Biochemist: The target is an Apple domain of human coagulation factor XI. Where does our antibody Fv sit on it?

Structural biologist: Across several strands and their neighbouring loops. All structures and binding effects here are computed predictions, not bench measurements.

Biochemist: The target sequence is CNKDIYVDLDMKGINYNSSVAKSAQECQERCTDDVHCHFFTYATRQFPSLEHRNICLLKHTQTGTPTRITKLDKVVSGFSLKSC

The starting design is VH: EVQLLESGGGLVQPGGSLRLSCAASGFTFSDSKMSWVRQAPGKGLEWVSSIYPDDSLIYYADSVKGRFTISRDNSKNTLYLQMNSLRAEDTAVYYCARARISEDYPPGGMDVWGQGTTVTVSS VL: QAVLTQPASLSASPGASASLTCTLRSGLSADTYFIYWYQQKPGSPPQYLLRYQSESRKQQGSGVPSRFSGSKDASANAGILLISGLQSEDEADYYCMIRRRGILVFGGGTKLTVL

Binder residues are marked HC or LC for heavy or light chain, unmarked residues are the target's, and numbering is sequential along each chain. Is binding better after HC S56D, LC T32V and LC R57K, or not?

Structural biologist: Not better; it's predicted to be about unchanged. HC D56 keeps serine's hydrogen bond to H60, LC V32 adds a backbone bond with V20, and LC K57 bonds to L50's backbone instead of E51's. We keep the starting design.

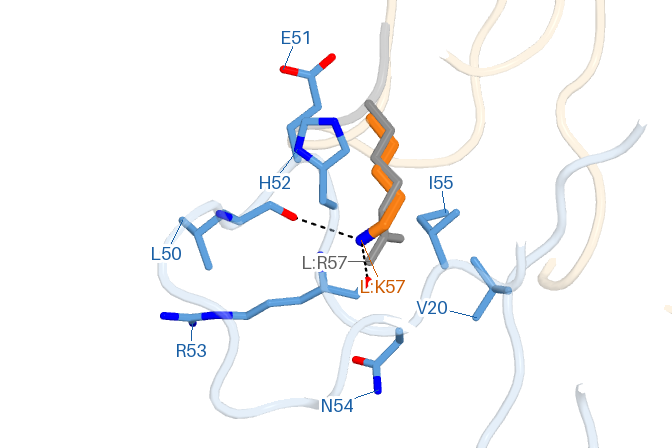
LC R57K near L50, E51 and R53, with the old side chain gray, the new orange and target residues blue. In every panel, a dashed line is a polar contact in that particular model; the discussion ignores those that don't recur across predictions.

Biochemist: Do HC D54N and LC R101K do anything to binding at all?

Structural biologist: Yes, they slightly strengthen predicted binding. Neutral HC N54 loses aspartate's hydrogen bonds to H60 and Q62, and LC K101 loses arginine's glancing contacts, so these don't explain the gain, though HC Y105's backbone now bonds to N15. This becomes the best design so far, the base for further swaps.

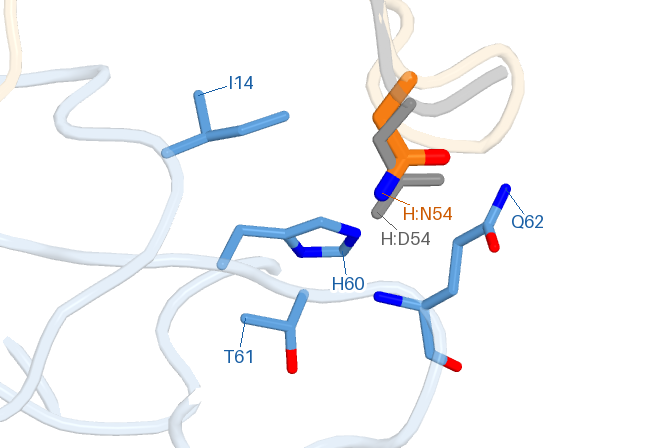
HC D54N beside I14, H60 and Q62.

Biochemist: What happens to binding in the HC S56L, HC S102H, LC S56L mutant?

Structural biologist: It's predicted to go down. Leucine can't reproduce HC S56's hydrogen bond to H60, and HC H102 loses the backbone bond to N15. LC L56 rests against L50, as serine does.

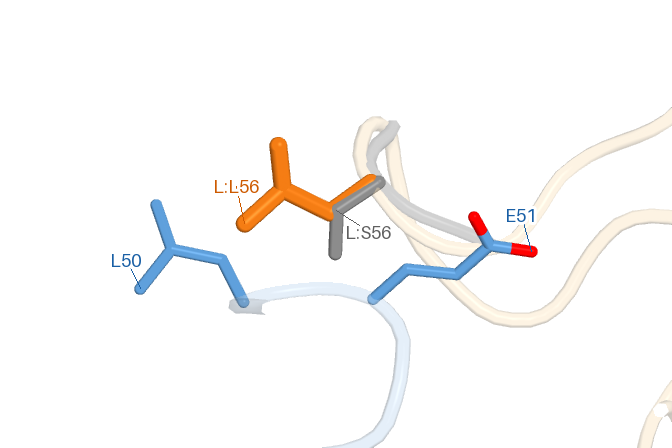
LC S56L beside L50 and E51.

Biochemist: Would HC L57Y with LC S56K make the binder better?

Structural biologist: Probably not; the prediction looks worse. HC L57 nestles among Y16, H36 and H60. Tyrosine, perhaps too bulky, loses Y16, and neighbouring hydrogen bonds to Y16 and H60 disappear. LC K56 only grazes L50.

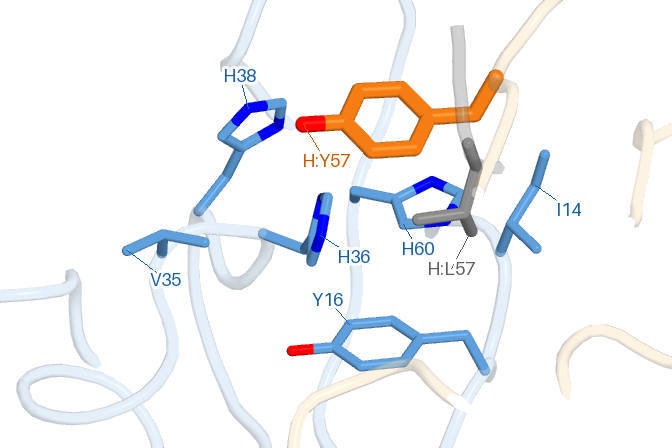
HC L57Y among Y16, H36 and H60.

Biochemist: Is binding better after HC L57D, HC S102H and HC P106Q?

Structural biologist: No, it's predicted to be far worse. The binder can't be placed reliably, so its new contacts are unknown. Putting a charge where leucine meets aromatic rings may be costly, but the other swaps could also contribute.

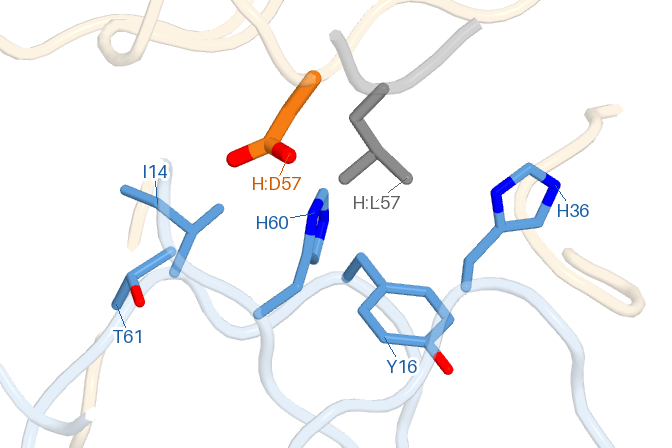
HC L57D with Y16, H36 and H60.

Biochemist: Do HC S56H and LC R57H affect binding at all?

Structural biologist: Yes, they weaken it slightly in the model. LC H57 preserves arginine's bonds to the E51 and R53 backbones, while HC H56 loses the H60 bond, plausibly the costlier change.

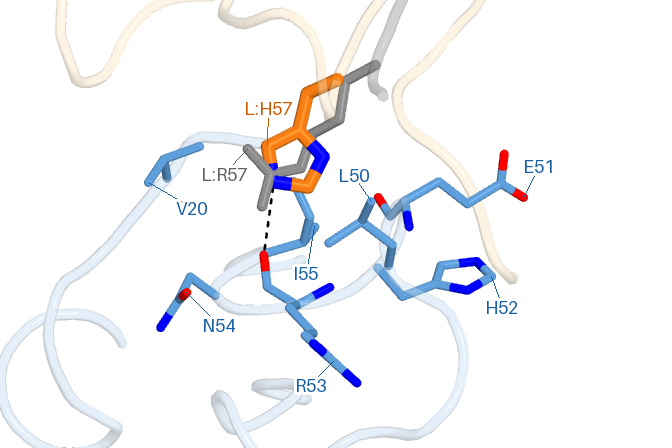
LC R57H near E51, H52 and R53.

Biochemist: What happens when LC R57H comes with HC I58N instead?

Structural biologist: Predicted binding stays put. HC N58 gives up a marginal touch on H36. LC H57 loses E51 but holds R53's backbone and lies against V20 and I55, suggesting arginine is replaceable.

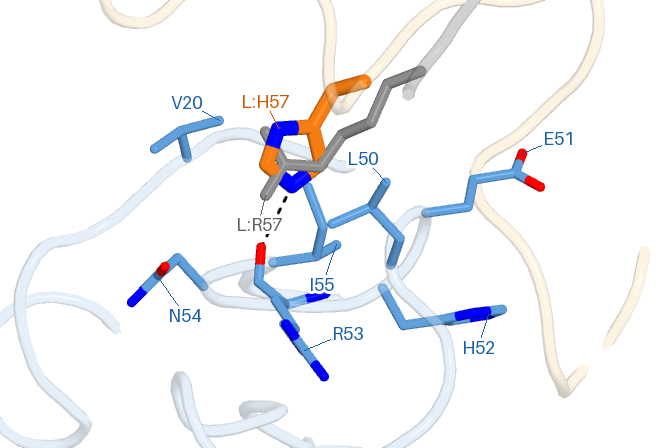
LC R57H near V20, R53 and I55.

Biochemist: Would LC S56D with LC R57K make the binder better?

Structural biologist: Probably not; it looks unchanged in the model. LC D56 still touches L50. LC K57 bonds to the L50 and R53 backbones, whose carbonyls can accept hydrogen bonds from lysine as they can from arginine.

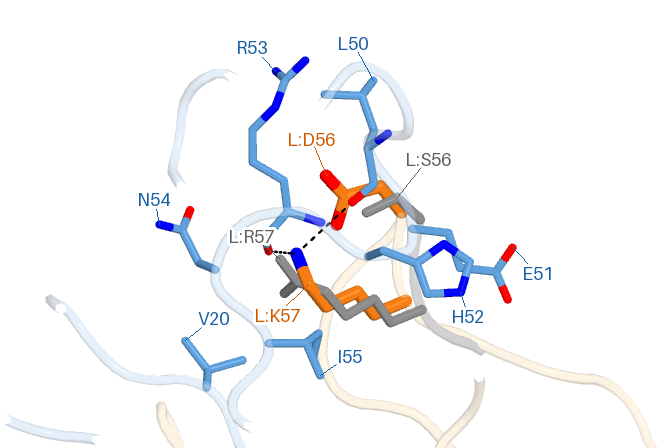
LC R57K and LC S56D beside L50, E51 and R53.

Biochemist: Is binding better after HC I58N and LC F34N, or not?

Structural biologist: It's computed to be far worse, with no trustworthy arrangement of the complex. HC I58N is tolerated in an earlier mutant, so suspicion falls on replacing the LC F34 ring, which covers S18 and I55, with a small polar group.

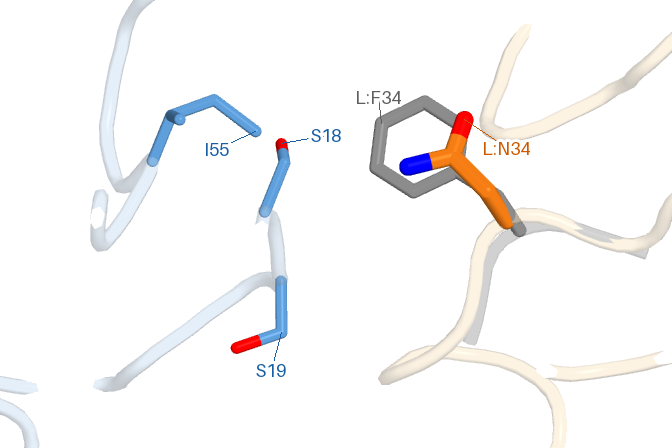
LC F34N with S18, S19 and I55.

Biochemist: Do HC S56D, HC I101V and LC R57K do anything to binding?

Structural biologist: Yes, they greatly strengthen predicted binding, and all carry forward. HC D56 presses against H60 while keeping the hydrogen bond, and LC K57 adds V20 and L50. The smaller HC V101 hardly touches the target, but nearby HC S102 gains a backbone bond with N15, and HC E103 bonds to T67. The other two swaps also appear in the neutral first mutant, so valine may let its loop settle, or HC D56 may prefer an uncharged HC N54 nearby.

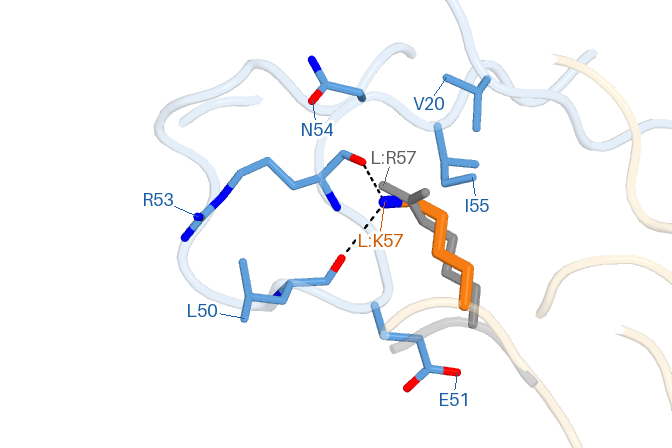
LC R57K among V20, L50, R53 and I55.

Biochemist: What happens to binding in the HC N54E, HC V101I, LC K57R mutant?

Structural biologist: It's expected to fall sharply. HC E54 bonds to Q62 and LC R57 to E51's backbone, but with HC I101 restored, HC S102 loses its added N15 bond. HC D104 also approaches the like-charged D10. That fits a loop preferring valine, without isolating it.

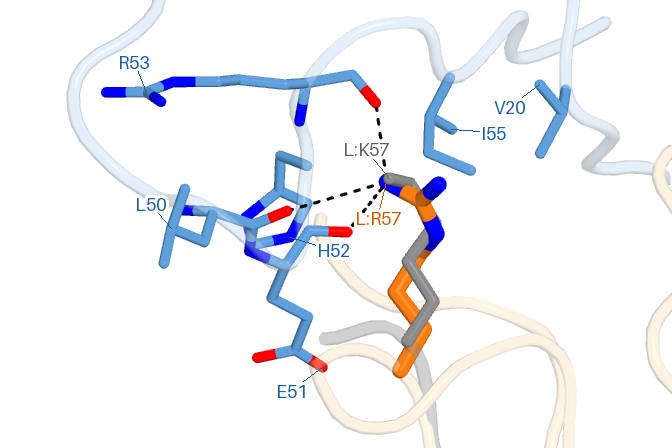
LC K57R near L50, E51 and R53.

Biochemist: Would LC S56W with LC K57Y improve the binder?

Structural biologist: Probably not; the prediction looks far worse. Tryptophan adds a backbone bond with E51 and tyrosine spreads onto H52, but lysine's L50 bond goes, as does LC T32's backbone bond with V20. The large rings may displace their neighbours.

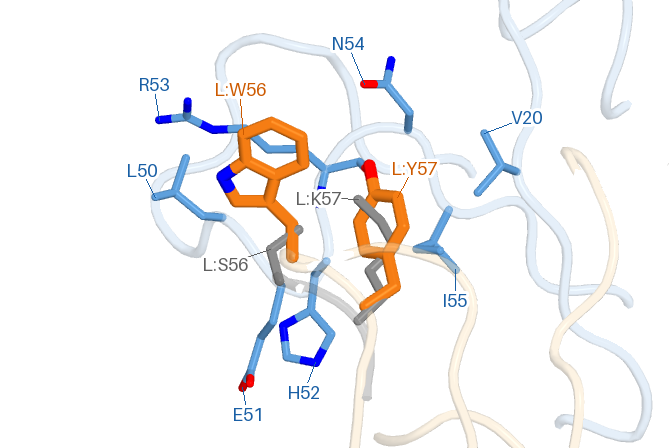
LC K57Y and LC S56W near V20, L50, E51 and H52.

Biochemist: Is binding better after LC L28F and LC T32V?

Structural biologist: Better, yes, by prediction, so both stay. LC F28, like leucine, makes no lasting contact, and LC V32 keeps the V20 backbone bond. The benefit may be indirect: HC Y59 gains a hydrogen bond to D34, and LC R99 and LC K101 bond to N17.

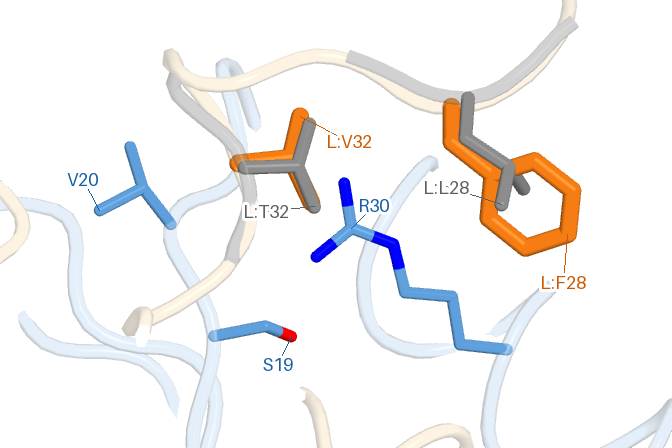
LC T32V and LC L28F with S19, V20 and R30.

Biochemist: Do HC D55L and HC R100P change binding at all?

Structural biologist: Yes, they greatly weaken modelled binding. HC L55 leans more firmly on Q62, and HC P100, like arginine, stays off the target. HC Y52 loses its bond to Y16's backbone and HC D56 its snug fit against H60, suggesting that their loop shifts.

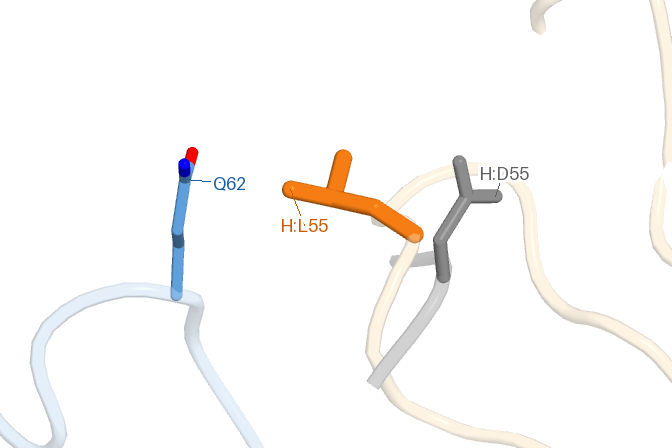
HC D55L beside Q62.

Biochemist: What happens with HC K33A, HC Y52F and HC R100P?

Structural biologist: Predicted binding goes up slightly, making this the best design so far. HC F52 lacks the hydroxyl that bonds to Y16 but keeps the ring contact. The other two positions have no steady contact before or after, though HC P53 now reaches I14. Proline is tolerated here, which hints that HC D55L hurts the previous mutant.

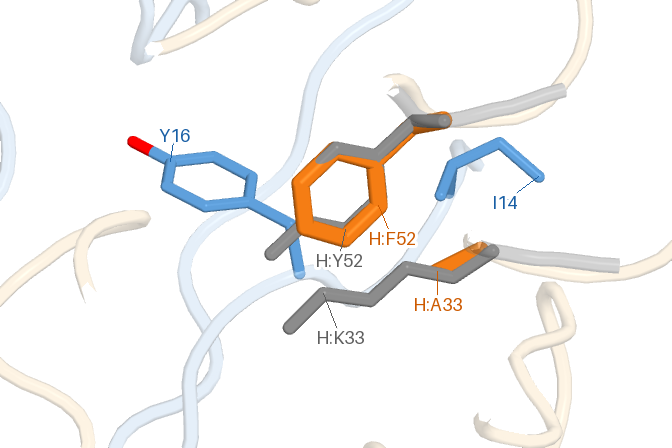
HC Y52F and HC K33A with I14 and Y16.

Biochemist: Would HC S102L with HC Y105N make the binder better?

Structural biologist: Probably not; it looks worse in the model. HC N105 adds a hydrogen bond to H52, but HC L102 loses serine's backbone bonds with N15. A larger side chain may hold the loop off that strand.

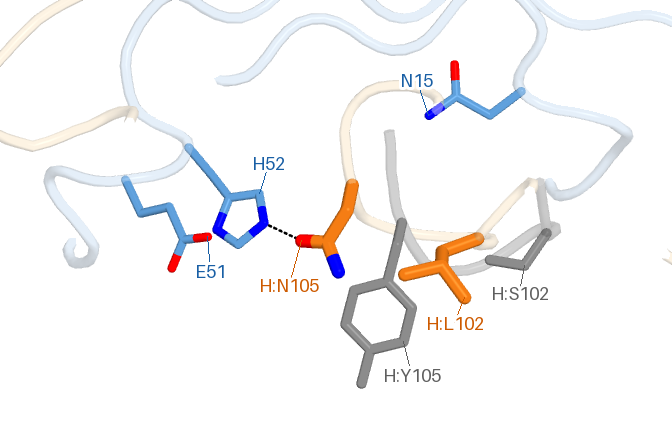
HC Y105N and HC S102L near N15 and H52.

Biochemist: Is binding better after HC S102Y, LC Q53Y and LC K101R, or not?

Structural biologist: It's predicted to be far worse. LC Y53 still meets V20, but HC Y102 keeps only part of the N15 bonding. LC R101 loses lysine's bonds to N17 and D33 and merely brushes D34. Either loss could matter.

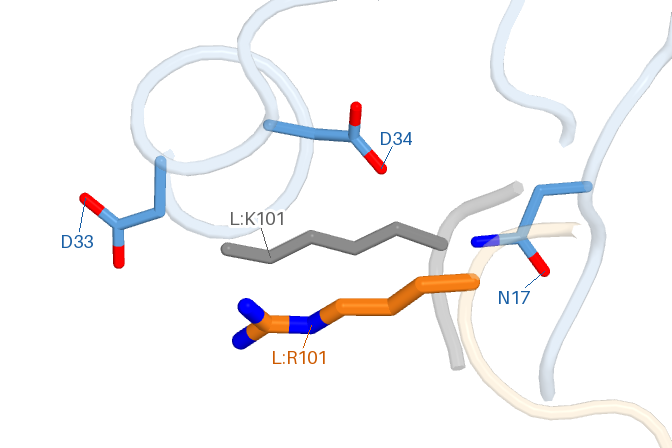
LC K101R beside N17, D33 and D34.

Biochemist: Do HC N54D, HC D56S and LC S56D do anything to binding?

Structural biologist: Not really, they're computed to be neutral. HC D54 and HC S56 both bond to H60, and LC D56 stays against L50. H60 seems content with an aspartate at either HC position.

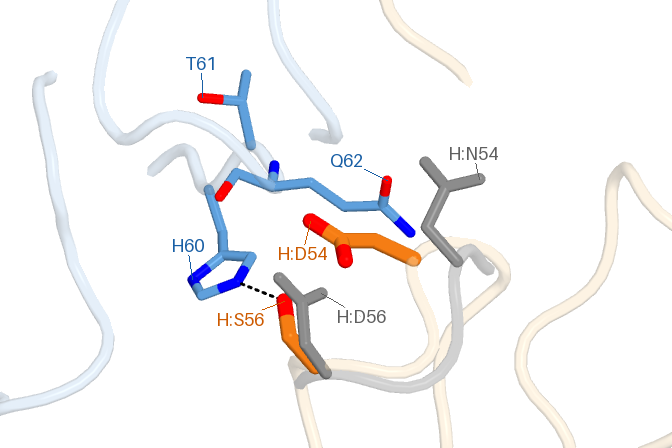
HC N54D and HC D56S beside H60, T61 and Q62.

Biochemist: What happens to binding in the HC E103T, LC Q53I mutant?

Structural biologist: It's expected to stay put. LC I53 keeps the V20 contact, while HC T103 loses glutamate's salt bridge with R68 and its bonds to T67 and N15. The contacts don't explain why that costs so little.

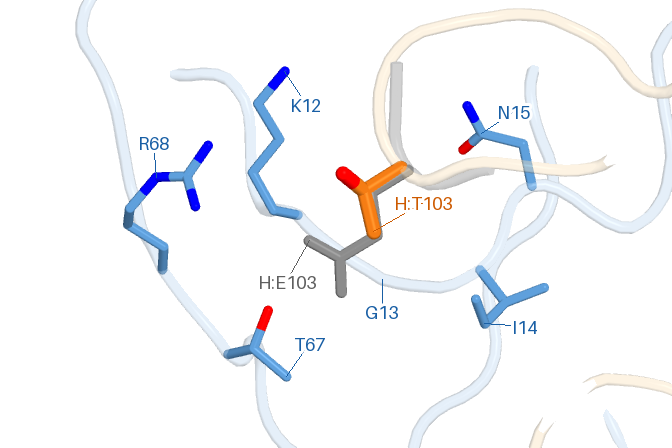
HC E103T near K12, T67 and R68.

Biochemist: Which design is best overall?

Structural biologist: The one carrying HC K33A, Y52F, D54N, S56D, R100P and I101V, with LC L28F, T32V, R57K and R101K. It's predicted to bind far better than the start, with a confidently modelled interface.

Its sequence is VH: EVQLLESGGGLVQPGGSLRLSCAASGFTFSDSAMSWVRQAPGKGLEWVSSIFPNDDLIYYADSVKGRFTISRDNSKNTLYLQMNSLRAEDTAVYYCARAPVSEDYPPGGMDVWGQGTTVTVSS VL: QAVLTQPASLSASPGASASLTCTLRSGFSADVYFIYWYQQKPGSPPQYLLRYQSESKKQQGSGVPSRFSGSKDASANAGILLISGLQSEDEADYYCMIRRKGILVFGGGTKLTVL

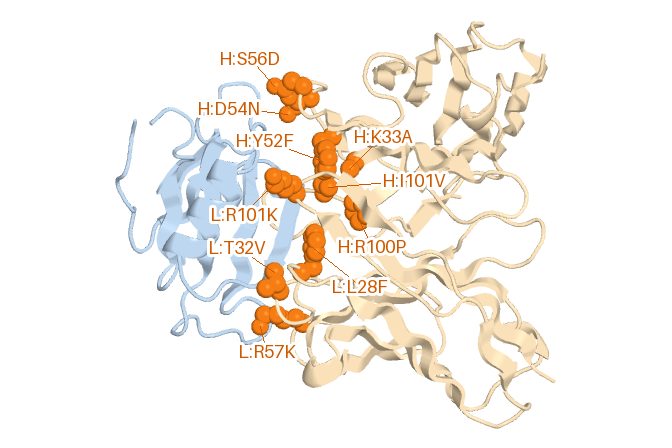
The final complex, with the target pale blue, the binder pale orange and side chains that differ from the start as orange spheres.

Biochemist: So what does this target want from a binder?

Structural biologist: The swaps come in groups, so individual preferences are inferences. The predictions favor backbone bonding to N15, with small HC V101 and HC S102 alongside. They favor nonpolar cover: an aromatic ring at HC 52 on Y16, leucine at HC 57 among Y16, H36 and H60, and LC F34 over S18 and I55. Among polar groups, they favor a short hydrogen-bonding side chain at HC 56 for H60, one aspartate at HC 54 or HC 56, and lysines at LC 57 for the L50 and R53 backbones and at LC 101 beside the acidic D33 and D34.

They disfavor bulk at HC 56 or HC 102, charge or a large ring at HC 57, a small polar residue at LC 34, and paired aromatics at LC 56 and LC 57.